# Reading an Antibody Interface Edit by Edit: The DUF7793 Domain-Containing Protein

The target is the DUF7793 domain-containing protein from Candidatus Amesbacteria.

Target sequence: MPNQVFLGEDGFIHNIVQGDQDATAAQYIHDQTVKLASQLSVSNRPIKILSDLTDIGKVDSNARRIASNIIQETEVNKVAIFGGNRLMRHMVNLVIKATGKTDRVRYFDAFDQAISWLKS

Starting antibody, heavy-chain and light-chain variable domains: VH: QVQLVQSGAEVKKPGASVKVSCKASGYTFTYYLMNWVRQAPGQGLEWMGNIYPKNGNTNYNEKFKNRVTMTRDTSTSTVYMELSSLRSEDTAVYYCARQNKRSFKYWGQGTLVTVSS VL: DIVMTQSPDSLAVSLGERATINCKSSQSLYDSDNGVNQLTWYQQKPGQPPKLLIYWASSRKSGVPDRFSGSGSGTDFTLTISSLQAEDVAVYYCQNNYDDTFTFGGGTKVEIK

Predicted complex (target, then binder):
Amino acid sequence: MPNQVFLGEDGFIHNIVQGDQDATAAQYIHDQTVKLASQLSVSNRPIKILSDLTDIGKVDSNARRIASNIIQETEVNKVAIFGGNRLMRHMVNLVIKATGKTDRVRYFDAFDQAISWLKS
Amino acid sequence: QVQLVQSGAEVKKPGASVKVSCKASGYTFTYYLMNWVRQAPGQGLEWMGNIYPKNGNTNYNEKFKNRVTMTRDTSTSTVYMELSSLRSEDTAVYYCARQNKRSFKYWGQGTLVTVSS
Amino acid sequence: DIVMTQSPDSLAVSLGERATINCKSSQSLYDSDNGVNQLTWYQQKPGQPPKLLIYWASSRKSGVPDRFSGSGSGTDFTLTISSLQAEDVAVYYCQNNYDDTFTFGGGTKVEIK
Repeated sequence: MPNQVFLGEDGFIHNIVQGDQDATAAQYIHDQTVKLASQLSVSNRPIKILSDLTDIGKVDSNARRIASNIIQETEVNKVAIFGGNRLMRHMVNLVIKATGKTDRVRYFDAFDQAISWLKS
Repeated sequence: QVQLVQSGAEVKKPGASVKVSCKASGYTFTYYLMNWVRQAPGQGLEWMGNIYPKNGNTNYNEKFKNRVTMTRDTSTSTVYMELSSLRSEDTAVYYCARQNKRSFKYWGQGTLVTVSS
Repeated sequence: DIVMTQSPDSLAVSLGERATINCKSSQSLYDSDNGVNQLTWYQQKPGQPPKLLIYWASSRKSGVPDRFSGSGSGTDFTLTISSLQAEDVAVYYCQNNYDDTFTFGGGTKVEIK
């Protein structure tokens, strides 16, 4: 399984997104993220997500919809996204803008910028 | 889609108990706290308490602490609220509501409990 | 307990006009760990359960029309309906979500003038 989802020692939910993303792959990320978010939520801890797209492949329309649904349906505090190529950055920013959550979901060029924003 | 379906209306005499059920579907039952909120006719909303279905832990409003019991059955995805020693002022619509973070995002349809002699 | 005080108790507004509802808490609702004000607004129409409109004082729930907005921080909060529609006739409640008392305001009934 190329995708990884875990709660890091930094208190952030980490998504490592690898390879082509179809509905099954995206659903795995969704289910694991909701599970970890529910644990944080019950303890009233902030839900902060770091998504690493460095090795992401092609993303189909079902995977984009599932990812957008997570953003729209969860009460996340912050989502930082980094990695990917120029086309992926453009697609991700369009999805972020369409959700209306630009104050809570952002794309960064580098890991250190993403981490700095999640800590702020 | 998330649904919370409550048991039907009840008529009780003072001194009796009532047990209202709330069946959840469309999500993982053990991931979210379930709250109970009541509303007397023509009045506002009053929080009664909540239960965490994963382990059964409860927090009760001090006003009801000695008379309310909340339980769950994870096999049927159902929470229960039992209110004992009923009085006429307990006449109200009782709602279950699923907690998302700290707000109550999904609500059951309500259960009217009427307490009369 | 955190006491939540809504004003006014009732409000009559002409169609298309602005409705403003105030909510004051007896102590700050700012949650520094989560970086949000723990204040929720609900709409309740006759014979229906409450519906969540706004969480964290100013974040609209998905599907809530843009004419609804929440503002304020700390102890003073406002729900604004920028252009009242007929379907907005309801009772509106604020709720403290900061501590485990989850206290509600007394409600504000909004009617067409």

The structures below, and the verdicts on binding drawn from them, were computed from predicted models, not measured. Residues are numbered sequentially along each chain, not by an antibody scheme.

## 1. Heavy-chain N100K

Heavy-chain Asn100, in the third heavy-chain loop (CDR-H3), made only light contact with target Glu73 and Glu75. The edit put a long, positively charged side chain in its place.

Assuming the binder acquired N100K, its complex with the target was predicted to be less stable, so Asn100 stayed. The model did not place Lys100 reliably. Attraction to the two glutamates might have been expected, and the contacts do not explain why it failed to help. One possibility is that the loop, which already carried Lys101, Arg102 and Lys105, gained little from another positive charge.

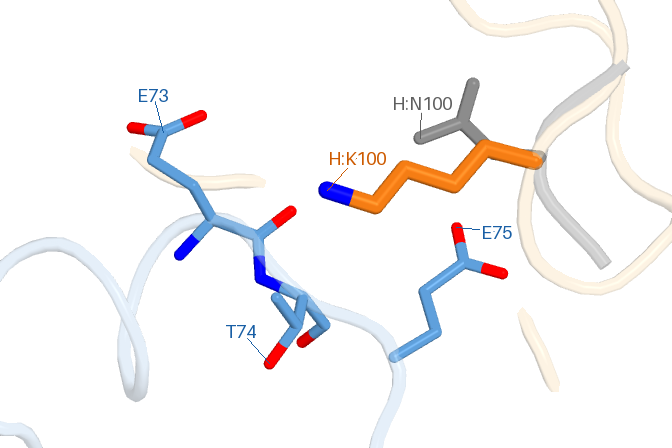
Heavy-chain N100K, laid onto the earlier design's pose, with the old side chain in gray, the new one in orange, and target Glu73, Thr74 and Glu75 in blue. Only one of the repeated predictions is pictured each time, with dashes for its possible hydrogen bonds; the discussion ignores those that don't recur across predictions.

## 2. Heavy-chain S103N/Y106F

Both edits fell in CDR-H3. Heavy-chain Ser103 hydrogen-bonded to target Glu75, while heavy-chain Tyr106 made slight contact with target Glu73.

According to the structural model, S103N/Y106F increased binding to the target, and both edits were carried forward. Asn103 kept the hydrogen bond to Glu75; Phe106 had no lasting target contact. Elsewhere, heavy-chain Asn100 gained a hydrogen bond to Glu75, and light-chain Tyr55 gained one to target Arg104. These added polar contacts may account for the gain, but the trial cannot divide the credit between the edits.

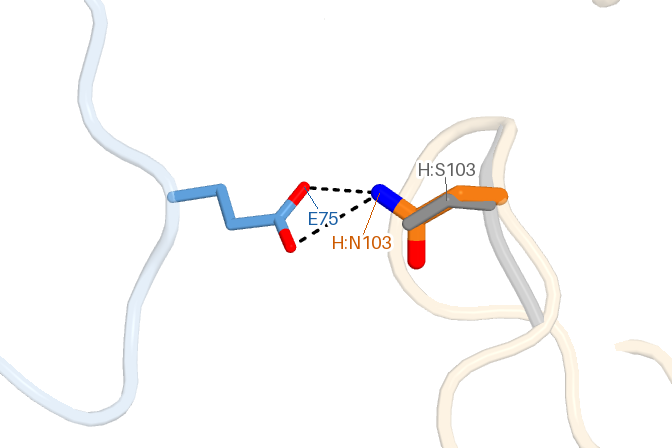
Heavy-chain S103N beside target Glu75.

## 3. Heavy-chain Y31L/light-chain D31I

Heavy-chain Tyr31, in CDR-H1, lay against target Val34, Lys35 and Ser38. Light-chain Asp31, in CDR-L1, hydrogen-bonded to target Asn44. Both edits brought in aliphatic side chains.

With Y31L/D31I in place, the binder was predicted to bind the target less readily, and the running best was unchanged. Neither new side chain was placed with confidence. Leucine lacks tyrosine's aromatic ring and isoleucine cannot replace aspartate's hydrogen bond, so either loss could have contributed.

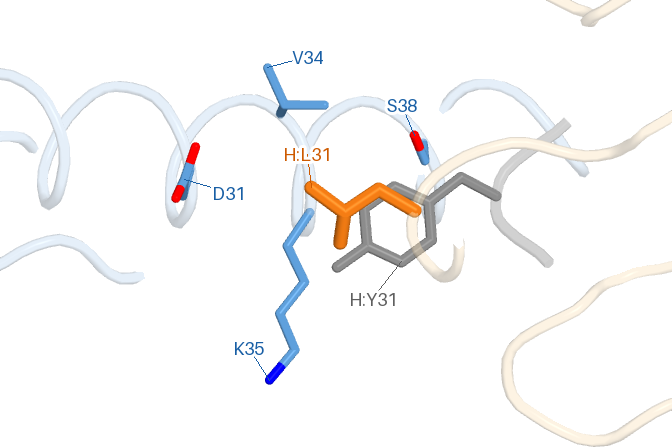
Heavy-chain Y31L beside target Val34, Lys35 and Ser38.

## 4. Heavy-chain Y31K

This edit returned to heavy-chain Tyr31, still resting on target Val34, Lys35 and Ser38, and tested a flexible, charged side chain there.

Assuming the binder acquired Y31K, the complex was predicted to be much less stable, and Tyr31 was retained. The model gave no dependable position for Lys31. The likely reason is that lysine gave up the aromatic surface and brought a positive charge to a patch that includes target Lys35.

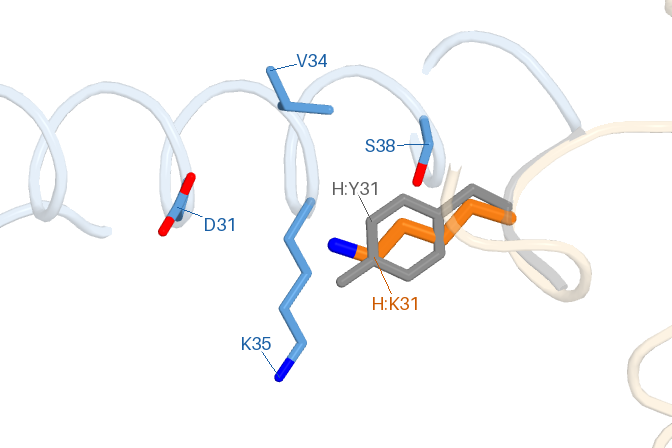
Heavy-chain Y31K, laid onto the earlier design's pose, beside target Val34, Lys35 and Ser38.

## 5. Light-chain D99S

Light-chain Asp99, in CDR-L3, had no lasting contact with the target. The edit replaced its negative charge with a small, neutral polar group.

According to the structural model, D99S increased binding to the target, and the edit joined the running best. Ser99 made no lasting contact either, though light-chain Ser62 gained a hydrogen bond to target Gln72. The contacts at position 99 therefore do not explain the result. Removing a negative charge from a binder that faces target Glu73 and Glu75 may have helped.

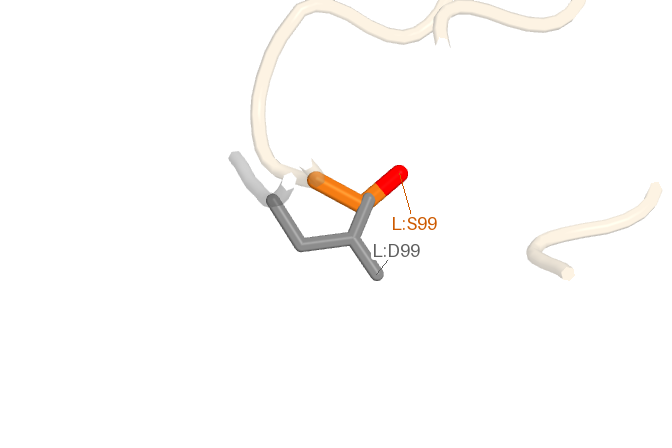
Light-chain D99S, with no target residue close enough to be drawn.

## 6. Light-chain D33G

Light-chain Asp33, in CDR-L1, just reached target Pro46. The edit removed its charged side chain altogether.

Carrying D33G, the binder was predicted to bind the target about as readily as before, so the edit was not adopted. Gly33 kept the same slight contact with Pro46. The aspartate side chain probably contributed little here.

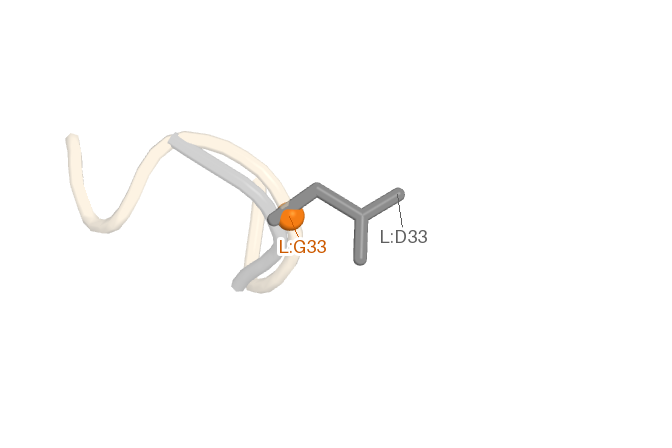
Light-chain D33G, with no target residue close enough to be drawn.

## 7. Light-chain Y55H

Light-chain Tyr55, a framework residue beside CDR-L2, lay against target Glu75 and hydrogen-bonded to target Lys101 and Arg104. Histidine offered a smaller aromatic ring.

Assuming the binder acquired Y55H, the complex was predicted to be less stable, and Tyr55 stayed. His55 still rested on Glu75, but both hydrogen bonds were gone. Their loss is the likeliest reason for the decline.

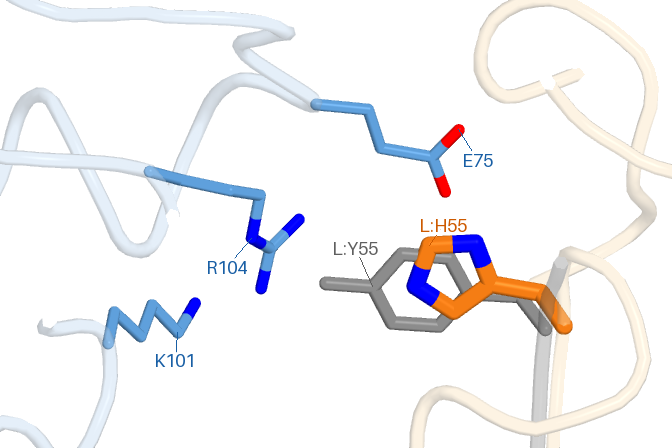
Light-chain Y55H beside target Glu75, Lys101 and Arg104.

## 8. Light-chain Y55M

The same tyrosine, with the same contacts to target Glu75, Lys101 and Arg104, was next exchanged for a flexible, nonpolar side chain.

According to the structural model, Y55M strongly decreased binding to the target and was set aside. Met55 still lay against Glu75 but made neither hydrogen bond. Light-chain Ser59 gained one to Arg104, while light-chain Ser62 lost its own to target Gln72. Methionine has neither an aromatic ring nor a hydroxyl, which probably explains much of the drop.

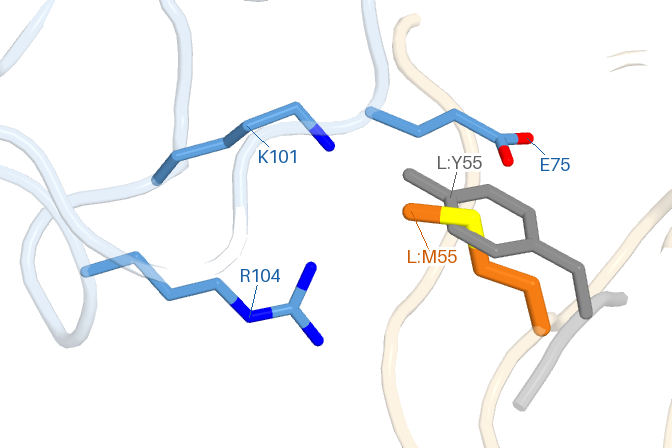
Light-chain Y55M beside target Glu75, Lys101 and Arg104.

## 9. Light-chain Y55K

Here light-chain Tyr55, positioned between target Glu75 and the basic pair Lys101 and Arg104, gave way to a positive charge.

With Y55K in place, the binder was predicted to bind the target far less readily, and the running best stood. Lys55 did form a salt bridge with Glu75, but it also sat close to the like charges of target Lys101 and Arg104. Heavy-chain Lys101 newly touched Glu75, while heavy-chain Asn103 and light-chain Trp56 lost their contacts with it, and light-chain Ser62 lost its bond to target Gln72. Repulsion from the basic pair probably outweighed the salt bridge.

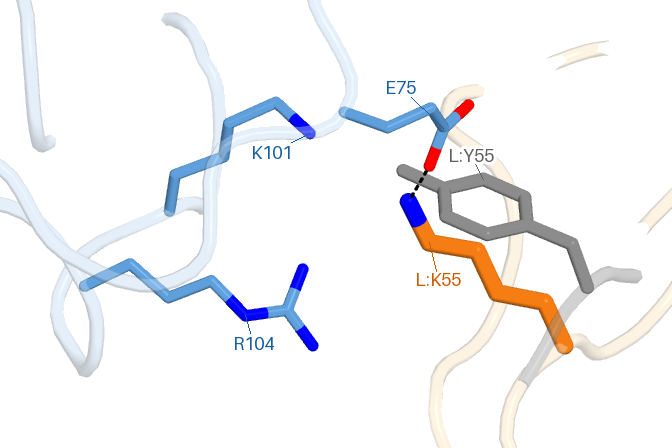
Light-chain Y55K beside target Glu75, Lys101 and Arg104.

## 10. Light-chain N34D/Y55F

The side chain of light-chain Asn34, in CDR-L1, hydrogen-bonded to both the side chain and the backbone of target Asn44 and touched target Pro46; its own backbone bonded to target Asn77. Light-chain Tyr55 kept the contacts already described.

Assuming the binder acquired N34D/Y55F, the complex was predicted to be much less stable, and neither edit was kept. Neither new residue was positioned reliably. Phenylalanine keeps the ring but lacks the hydroxyl, and aspartate trades a neutral amide for a negative charge; the trial does not show which mattered more.

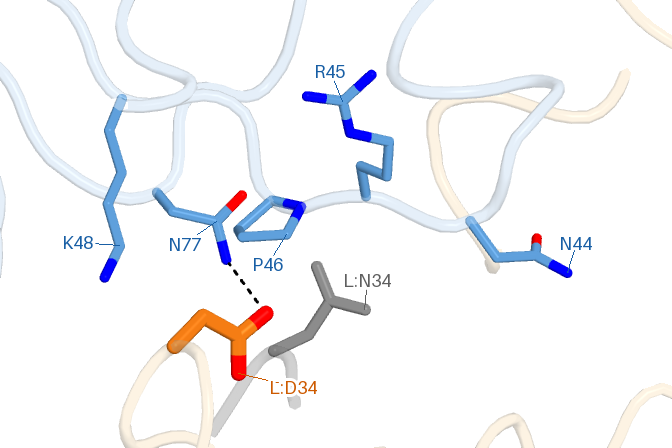
Light-chain N34D beside target Asn44, Pro46 and Asn77.

## 11. Heavy-chain Y52L/light-chain D31L

Heavy-chain Tyr52, in CDR-H2, lay against target Val42. Light-chain Asp31 hydrogen-bonded to target Asn44. Leucine replaced both.

According to the structural model, Y52L/D31L strongly decreased binding to the target, so both original residues remained. The model was unsure of both leucines' positions. Leucine cannot replace aspartate's hydrogen bond and lacks tyrosine's ring, but the two effects cannot be separated.

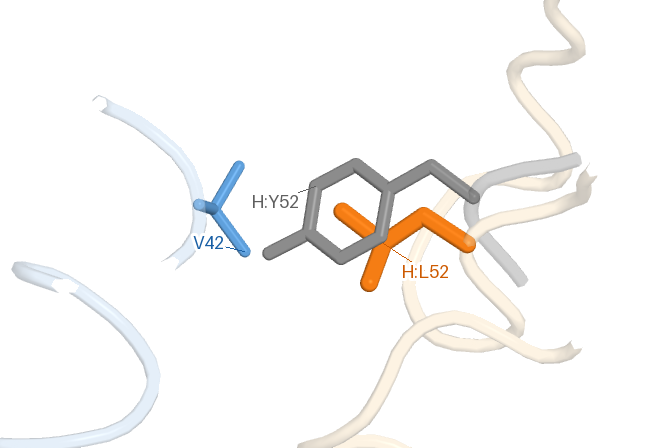
Heavy-chain Y52L beside target Val42.

## 12. Heavy-chain K101R

Heavy-chain Lys101, in CDR-H3, rested on target Ser41, and its side chain hydrogen-bonded to the backbone of target Arg45. The edit kept the positive charge but changed the group carrying it.

Given K101R, the binder was predicted to bind the target far more readily, and the edit was carried forward. The Arg101 side chain hydrogen-bonded to target Asn77 and to the backbone of target Glu75, and lay against target Ile47 and Glu75; its own backbone bonded to Ser41. Light-chain Ser59 gained a bond to target Arg104, while light-chain Ser62 lost its bond to target Gln72. Arginine's larger, multiply hydrogen-bonding head group probably suited this polar pocket better.

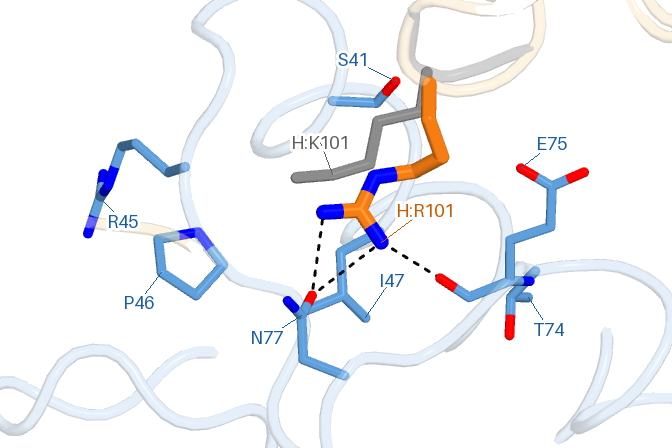
Heavy-chain K101R beside target Ser41, Arg45, Ile47, Glu75 and Asn77.

## 13. Light-chain N34L

In the running best, the side chain of light-chain Asn34 hydrogen-bonded to target Asn44, including its backbone, and to target Asn77. It also touched target Pro46, and its own backbone bonded to Asn77.

Assuming the binder acquired N34L, the complex was predicted to be less stable, and Asn34 stayed. Leu34 rested on target Arg45 and Pro46 and kept the backbone bond to Asn77, but the side-chain hydrogen bonds vanished. Heavy-chain Arg102 also lost its contact with Asn44. A nonpolar side chain probably could not repay those lost polar contacts.

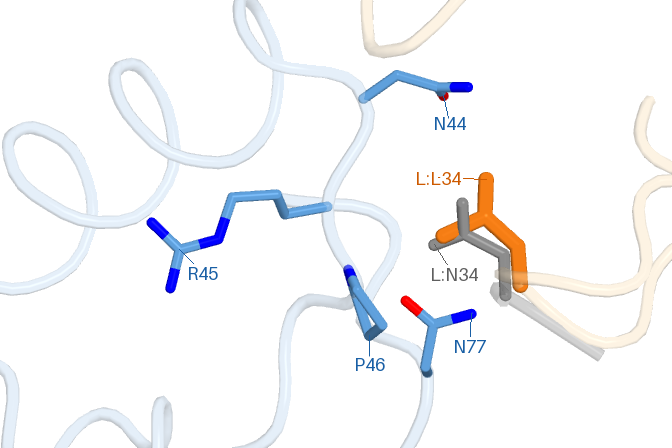
Light-chain N34L beside target Asn44, Arg45, Pro46 and Asn77.

## 14. Light-chain D31Y/Y55H

Light-chain Asp31 hydrogen-bonded to target Asn44. Light-chain Tyr55 lay against target Glu75 and Arg104 and hydrogen-bonded to Arg104.

According to the structural model, D31Y/Y55H strongly decreased binding to the target, and neither edit was adopted. Tyr31 touched Asn44 and bonded to its backbone, but light-chain Asn34 lost its side-chain bonds to that residue. His55 kept only the contact with Glu75. Heavy-chain Leu33 gained contact with target Val42. The lost polar contacts probably outweighed the new ones, though the edits' shares remain unresolved.

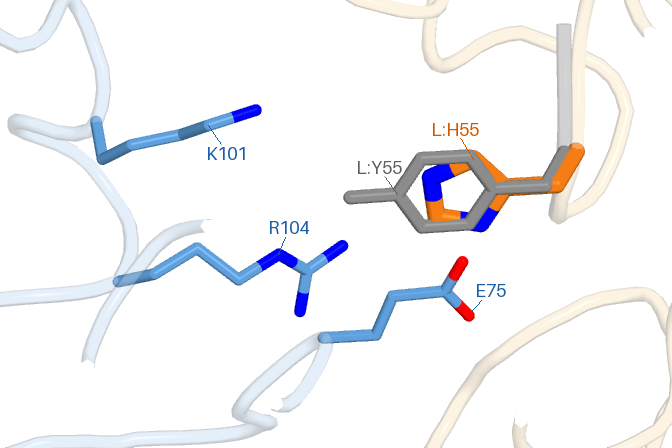
Light-chain Y55H beside target Glu75, Lys101 and Arg104.

## The overall best design

The overall best was the design reached at trial 12, carrying heavy-chain S103N/Y106F/K101R and light-chain D99S. It was predicted to bind far better than the starting antibody.

Final antibody, heavy-chain and light-chain variable domains: VH: QVQLVQSGAEVKKPGASVKVSCKASGYTFTYYLMNWVRQAPGQGLEWMGNIYPKNGNTNYNEKFKNRVTMTRDTSTSTVYMELSSLRSEDTAVYYCARQNRRNFKFWGQGTLVTVSS VL: DIVMTQSPDSLAVSLGERATINCKSSQSLYDSDNGVNQLTWYQQKPGQPPKLLIYWASSRKSGVPDRFSGSGSGTDFTLTISSLQAEDVAVYYCQNNYSDTFTFGGGTKVEIK

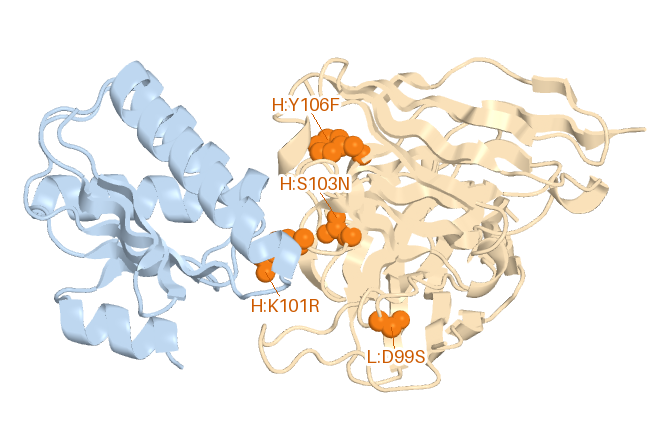
The whole final complex, with the target in pale blue, the binder in pale orange, and the side chains that differ from the start as orange spheres.

## What this target wants from a binder

The predictions favor arginine at heavy-chain 101, where it can reach target Ile47, Glu75 and Asn77 together. More positive charge is not automatically better: lysine was unfavorable at heavy-chain 100, 31 and light-chain 55.

At light-chain 55, they favor tyrosine, whose ring and hydroxyl serve target Glu75 and its basic neighbors. Histidine, methionine and lysine each did worse alone; phenylalanine was tested only alongside N34D. Light-chain 34 favors asparagine for its polar contacts with target Asn44 and Asn77. Leucine was worse there, and aspartate remains unseparated from Y55F.

Heavy-chain 31 favors tyrosine against target Val34, Lys35 and Ser38. Lysine is best avoided, while the case against leucine is less certain because it came with D31I. Keeping heavy-chain Tyr52 near target Val42 and light-chain Asp31 near target Asn44 is also favored, but every test of those positions involved a second edit.

Asparagine at heavy-chain 103 fits the contact with target Glu75, although its benefit cannot be separated from Y106F. Away from the main contacts, light-chain 99 favored serine over aspartate, and light-chain 33 tolerated glycine. Overall, the predictions favor preserving well-matched polar and aromatic contacts over adding grease or charge for its own sake.